Q: The target is bis(5'-nucleosyl)-tetraphosphatase [asymmetrical] from Parachlamydiales.

Target sequence: MKLETSFGVIPLRKHSGVWEVLLVQHLGGNHWGFPKGKAEDMETSRETASRELLEETGLTIKRYLTDAEIKEHYDFIKGGEEIKKSVTYFIAEVQGKAVFQKEELFNLKWVPLFEAEAHLTFPEARNVCLQAISLFDSFDLTVN

Starting minibinder: GANERFAQIAEEKEQIVALINGLIAEILALSGAEQRRKARHLLKATENESEYLFRLLTAIASRVDPEEVDALDSEMDETFKGQEQRLREIIAQ

In silico complex, binder last:
Amino acid sequence: MKLETSFGVIPLRKHSGVWEVLLVQHLGGNHWGFPKGKAEDMETSRETASRELLEETGLTIKRYLTDAEIKEHYDFIKGGEEIKKSVTYFIAEVQGKAVFQKEELFNLKWVPLFEAEAHLTFPEARNVCLQAISLFDSFDLTVN
Amino acid sequence: GANERFAQIAEEKEQIVALINGLIAEILALSGAEQRRKARHLLKATENESEYLFRLLTAIASRVDPEEVDALDSEMDETFKGQEQRLREIIAQ
């Protein structure tokens, strides 16, 4: 049994009056999720999440919209070992022009937040999306 | 049986993943900065795709559906052999 941990961002923007979330299509073209990855060196969880967002999509964090964190868990077998995976997501408004890294991703797309669940491949990511939606009314949406 | 088929698929794909990791290590040790940058991204992509595909393989193990097994076998081949080819192209530069 092996434990693996990743950190990611649920990246939001307001576009034409609608809050949208960025989804990434992983290389191979067969699954959609949120940008995430493993910590490097001495990174904090937020440093990891923001670095992975930048590396995969070119986007940076404008502000975090809530202190709440959303976690997903899933298990799988690889190399003859059970792997217990945990991912922690931070919810943030992001900025910049999304440009995906072709060596890591097949594509990316912005979708309305309240329509995003159907675009996500795994049930665990869909549940993450639903939790983000449930927190929407608590987001800090004021511009400073 | 189905267990033997799953074990065969898992073993075959782990061998391809091991080859991919060897190619990445070769690039990181012997190639220029741009090739190393691409290889680091491809390493992350391989880790993501391995996670995705082995999650699916694990989930299918309990259902014994031959069509799903065959489809996943083909998807894993396309993904991992495609990744191997990308890395070999970097090395050939």

All structures and outcomes here are computed, with no experimental confirmation.

Is the effect of the binder substitution Glu12Gln on affinity positive, negative, or null?

A: Null, as predicted. Position 12, on the binder's first helix, makes no steady target contact as either glutamate or glutamine. The starting design remains the best so far.

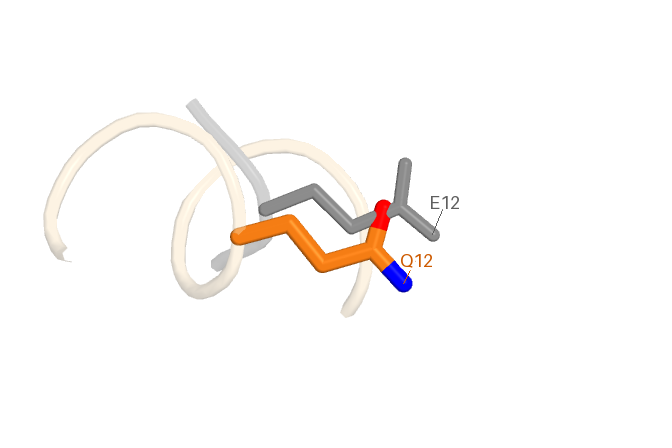
Glu12Gln, with the old side chain gray and the new one orange; target residues, blue in other close-ups, are too distant to appear. Each close-up shows one of several predicted models, with close polar atoms joined by dashes; a bond that most other predictions lack is treated as absent in the text.

Q: Asn3Glu + Arg86Ile: good idea or bad idea for binding?

A: Bad idea; predicted binding drops. Position 3 has no steady contact either way, but Arg86, on the third helix, rests against target Leu27, and isoleucine does not. Binder Glu49 also loses its contact with target Leu27 and its hydrogen bond to target His31. That suggests position 86 is responsible, though neither substitution is tried alone.

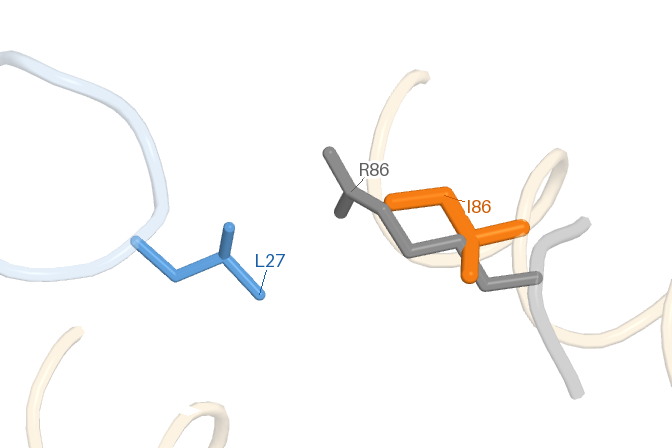
Arg86Ile beside target Leu27.

Q: Is binding preserved, improved, or reduced following His41Arg + Leu42Asn?

A: Reduced, in the prediction. On the second helix, Arg41 trades histidine's hydrogen bond to target Glu104 for one to target Gln101, while Asn42 hardly reaches target Glu103, which leucine lies against. A looser fit to this loop may explain the drop.

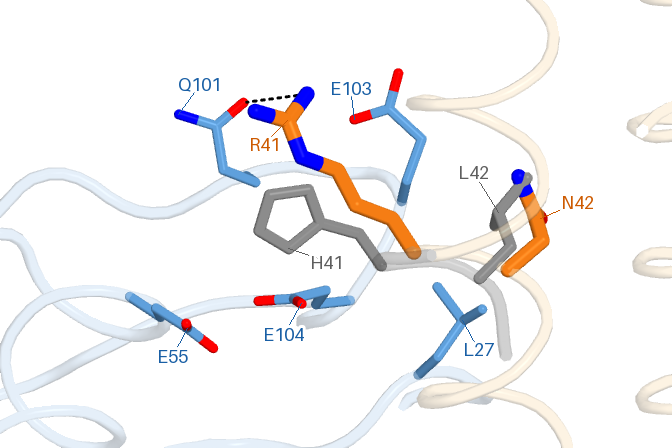
His41Arg + Leu42Asn with target Gln101, Glu103 and Glu104.

Q: Does Lys44Glu have a positive, negative, or null effect?

A: Strongly negative for predicted affinity. Lys44, on the binder's second helix, forms salt bridges with target Glu52 and Glu55. Glutamate would presumably be repelled by both, but the variant cannot be placed reliably on the target, so its contacts are unknown.

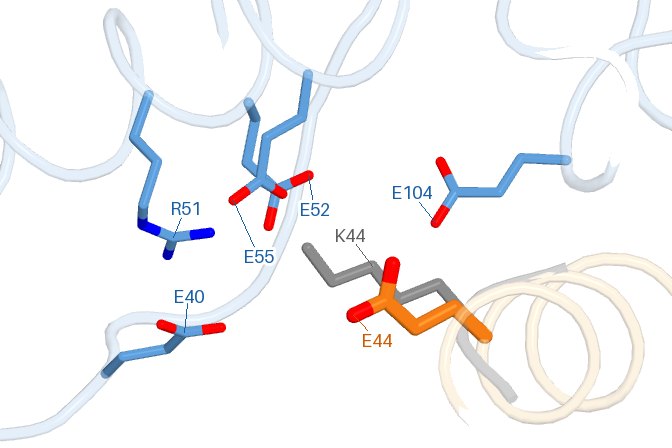
Lys44Glu with target Arg51, Glu52, Glu55 and Glu104.

Q: Is Glu67Ala a good or bad idea?

A: Neither, really. Modelled binding holds steady. This third-helix position has no lasting contact with the target before or after, and the substitution is not kept.

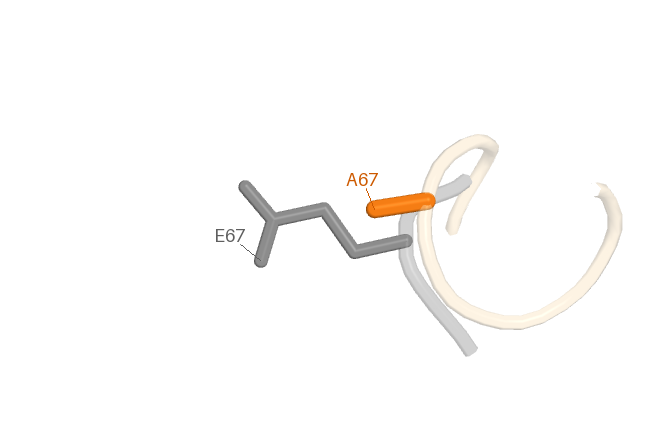
Glu67Ala, with no target residue near enough to draw.

Q: Does Lys38Asp + Lys44His preserve, improve, or reduce binding?

A: It reduces predicted binding. Binder Asp38 puts a negative charge near target Glu103. Binder His44 hydrogen-bonds to target Glu104 but lacks lysine's salt bridges. Both substitutions remove positive charge facing an acidic surface, so either could contribute.

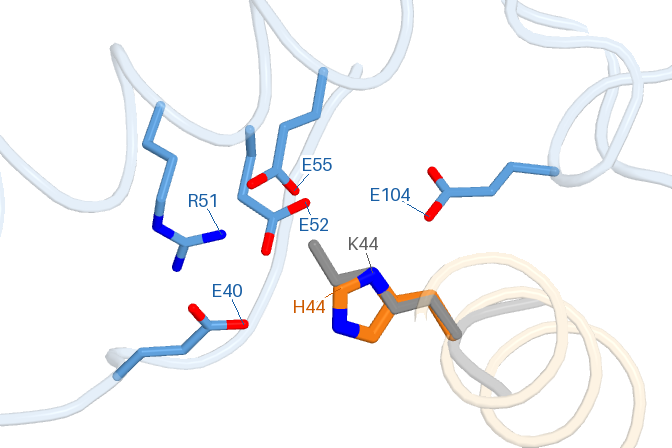
Lys44His with target Glu52, Glu55 and Glu104.

Q: Is the effect of Arg37Ala + Ala45Phe positive, negative, or null?

A: Positive, with a large predicted gain, making this the best design so far. On the second helix, Arg37 only grazes target Gln101 and Glu103, and alanine makes no steady contact. Binder Phe45 touches target Leu27 and Leu105, where alanine touches Leu27 and Glu104.

The binder also shifts: its Glu49 gains a hydrogen bond to target His26, its Phe54 meets target Phe76, and its Glu14 leaves target Gly79. This pair alone cannot show which substitution helps.

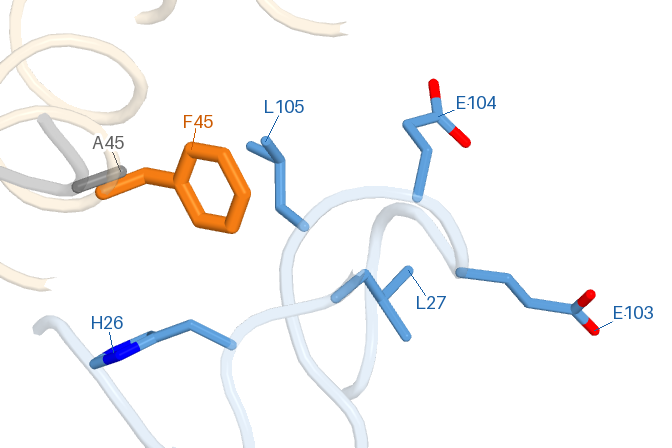
Ala45Phe with target His26, Leu27, Glu104 and Leu105.

Q: On that new background, Phe54Tyr + Asp77Glu: good idea or bad?

A: Neither; predicted binding is about the same, and the pair is not kept. Either ring at binder position 54 lies against target Phe76 and Lys78, and either acid at position 77 touches target Gly79.

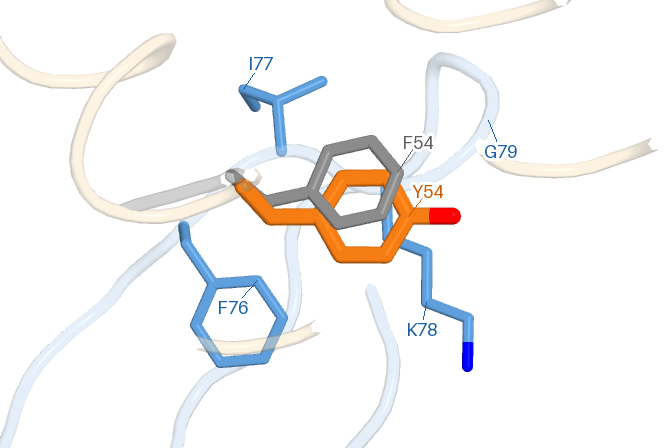
Phe54Tyr with target Phe76, Ile77, Lys78 and Gly79.

Q: Is binding preserved, improved, or reduced following Phe45Ala?

A: Improved, by prediction, and this becomes the best design so far. The restored alanine sits against target His26 and Leu27, and binder Glu49 moves its hydrogen bond from target His26 to His31. A small side chain probably fits this loop better.

Only Arg37Ala is now carried forward, which isolates it as the source of the gain over the start. Ala37 has no steady contact to explain this; removing arginine may let the helix settle differently.

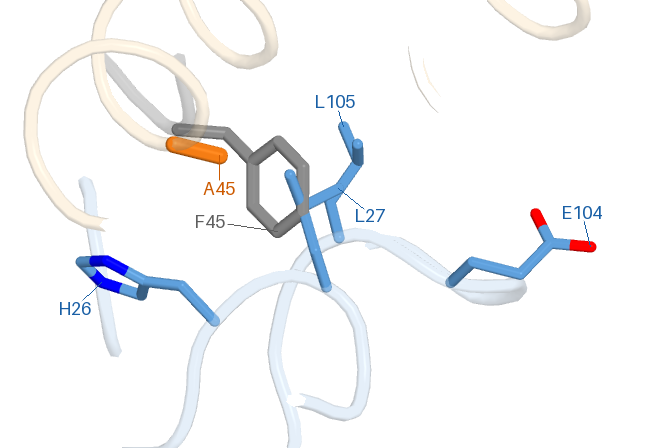
Phe45Ala with target His26, Leu27, Glu104 and Leu105.

Q: Is Glu49Lys positive, negative, or null for affinity?

A: Null in the prediction, so it is not kept. Lysine still touches target Leu27 and His31, and replaces the hydrogen bond to His31 with one to the backbone of target Gly28. This second-helix position seems to accept either charge.

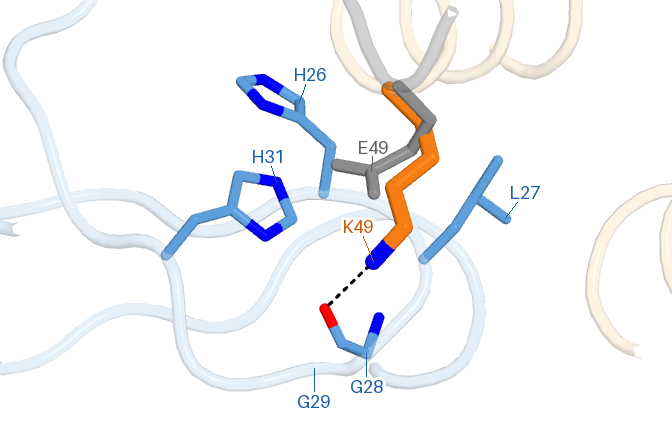
Glu49Lys with target His26, Leu27, Gly28 and His31.

Q: Glu49Asn + Phe54Met: good idea or bad idea?

A: Neither. Computed binding holds steady, and the best design so far stands. Binder Asn49 gives up target His31 and hydrogen-bonds to the backbone of target Leu27. Binder Met54 lies against target Phe76 and Lys78, as phenylalanine does.

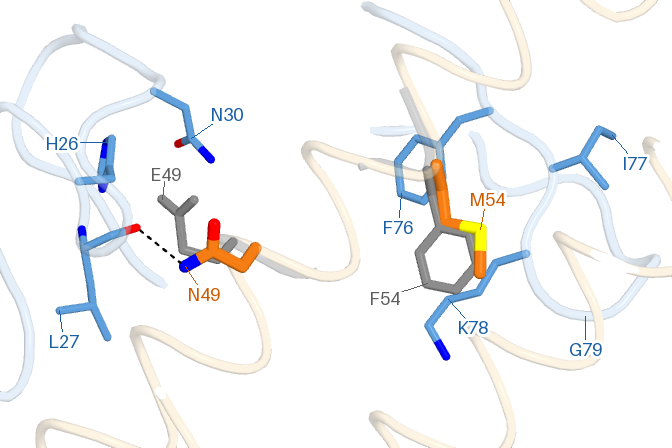
Glu49Asn + Phe54Met with target His26, Leu27, Phe76 and Lys78.

Q: Does Lys38Asn leave binding preserved, improved, or reduced?

A: Sharply reduced, according to the prediction. Binder Lys38 only brushes target Glu103, and asparagine has no steady contact, so local contacts do not explain so large a loss. The binder shifts, separating its Leu19 from target Leu27 and its Glu49 from target His31.

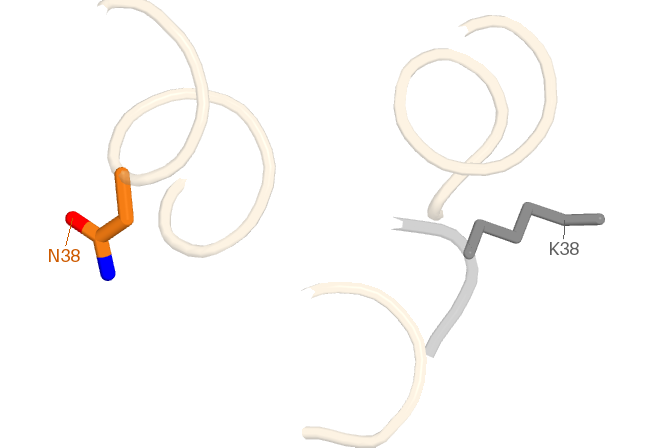
Lys38Asn, with the old binder laid onto the new pose and no target residue near enough to draw.

Q: Is the effect of Tyr52Met + Arg55Asn positive, negative, or null?

A: Negative for predicted affinity. On the second helix, Met52 keeps tyrosine's contacts with target His31 and Phe122. Binder Arg55 lies against target Tyr74, Phe76 and Phe122 and forms a salt bridge with target Glu124; the short, neutral asparagine scarcely reaches those rings and loses the bridge. That is a plausible cause, though Met52 may share the blame.

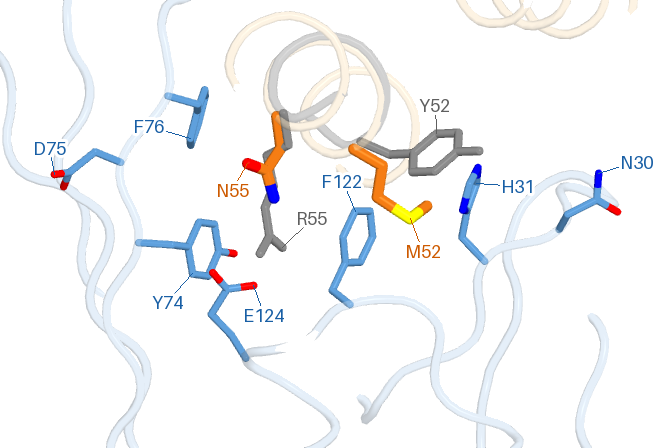
Tyr52Met + Arg55Asn with target His31, Tyr74, Phe76, Phe122 and Glu124.

Q: Is Tyr52Phe a good or bad idea for binding?

A: Bad idea; predicted binding falls steeply. The ring still meets target His31 and Phe122, but the binder moves, and its Leu19 and Glu49 lose target Leu27 and His31, respectively. Tyrosine's hydroxyl appears to matter, although it makes no modelled hydrogen bond to the target that would explain why.

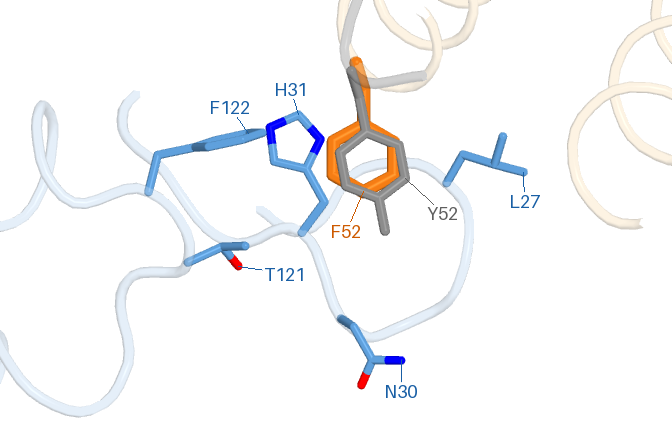
Tyr52Phe with target Leu27, Asn30, His31 and Phe122.

Q: Is binding preserved, improved, or reduced following Lys44Tyr + Thr58Phe?

A: Greatly reduced, as modelled. Binder Tyr44 loses the salt bridge to target Glu52 and only skims target Phe106. Binder Phe58 spreads over target Asp75, Phe76, Ile77 and Glu82 but loses threonine's hydrogen bond to the Ile77 backbone. Given the earlier variants at position 44, the missing lysine is the likelier cause.

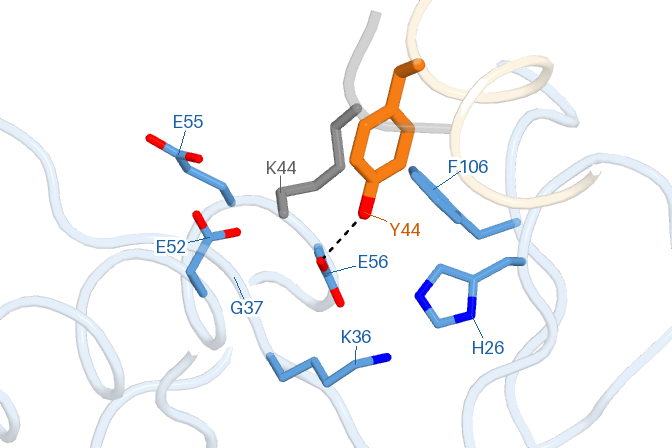
Lys44Tyr with target Glu52, Glu55, Glu56 and Phe106.

Q: Phe54Tyr + Thr58Tyr: positive, negative, or null?

A: Null for computed affinity, so neither is kept. Binder Tyr54 lies along target Phe76, Ile77 and Lys78, and binder Tyr58 along target Asp75, Phe76 and Ile77. Threonine's hydrogen bond is again lost, so it seems dispensable here, perhaps offset by broader contact with this strand.

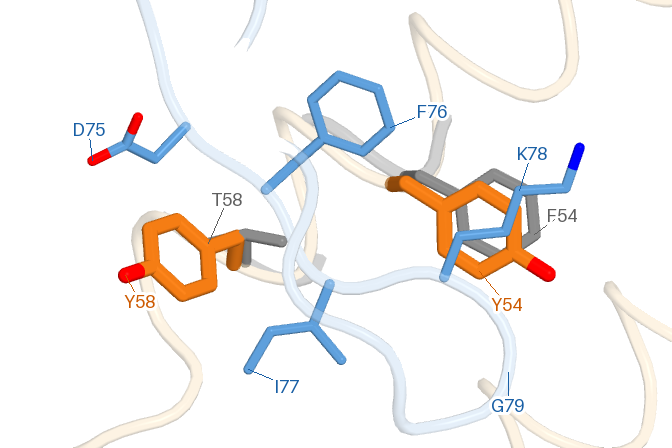
Phe54Tyr + Thr58Tyr with target Asp75, Phe76, Ile77 and Lys78.

Q: Lys38Tyr + Leu56Ile: good idea or bad?

A: Neither; expected binding is about level, and the best design so far stays. Binder Tyr38 reaches target Lys102 and Leu105, while binder Ile56 keeps leucine's hydrophobic contact with target Phe122. Position 38 therefore does not seem to require a positive charge.

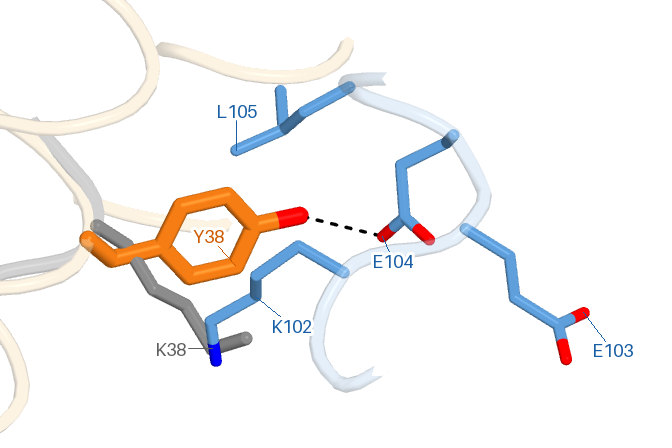
Lys38Tyr with target Lys102, Glu103, Glu104 and Leu105.

Q: Does Tyr52Thr preserve, improve, or reduce binding?

A: It reduces predicted binding by a wide margin. Threonine touches target Leu27, His31 and Phe122, but the binder is repositioned: its Leu19 and Ala45 leave target Leu27, and its Glu49 loses the hydrogen bond to target His31. As with phenylalanine, touching tyrosine's partners is apparently not enough to hold the arrangement.

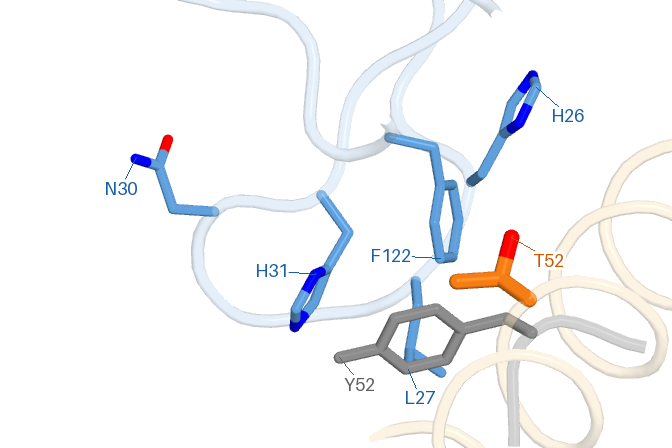
Tyr52Thr with target Leu27, His31 and Phe122.

Q: Is the effect of Phe54Met alone positive, negative, or null?

A: Strongly negative, in the prediction. Phenylalanine rests on target Phe76 and Lys78, whereas the methionine variant yields no trustworthy placement. Losing the ring may matter, yet the same methionine is tolerated alongside Glu49Asn, and the contacts do not explain the difference.

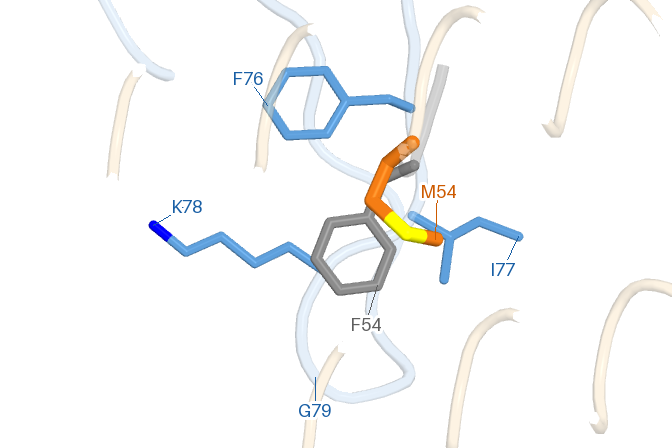
Phe54Met with target Phe76, Ile77, Lys78 and Gly79.

Q: Which design is best overall?

A: The starting design with Arg37Ala alone. It is predicted to bind far better than the start, and its interface is modelled with confidence.

Final sequence: GANERFAQIAEEKEQIVALINGLIAEILALSGAEQRAKARHLLKATENESEYLFRLLTAIASRVDPEEVDALDSEMDETFKGQEQRLREIIAQ

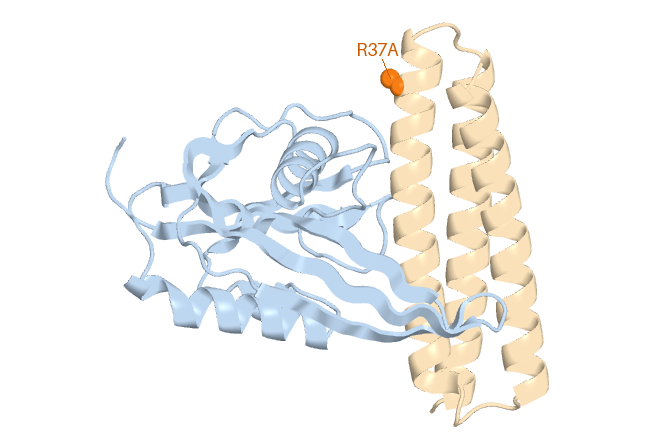
The final complex, with the target pale blue, the binder pale orange and the Arg37Ala side chain as orange spheres.

Q: What does this target want from a binder?

A: The predictions favor an interface carried by the binder's second helix. They favor a positive Lys44 facing target Glu52 and its acidic neighbours, a small Ala45 against target His26 and Leu27, and alanine over arginine at position 37. Further along, they favor tyrosine specifically at 52, against target His31 and Phe122, and probably a long, positive Arg55 spanning the target's aromatic patch to Glu124. Phenylalanine or tyrosine is the safer choice at 54, beside target Phe76 and Lys78.

Binder Glu51 bonds to target Tyr74 and Lys85, and binder Leu19, Ile20 and Leu23 cover target Leu27, though no variant tests them. Binder positions 49, 56 and 58 show some tolerance for change.

The predictions argue against replacing binder Lys44 or Tyr52, shortening Arg55, or making Lys38Asn or Phe54Met alone. They also favor care at the edge of the interface, where positions 37 and 38 hardly touch the target yet can change how the whole binder sits.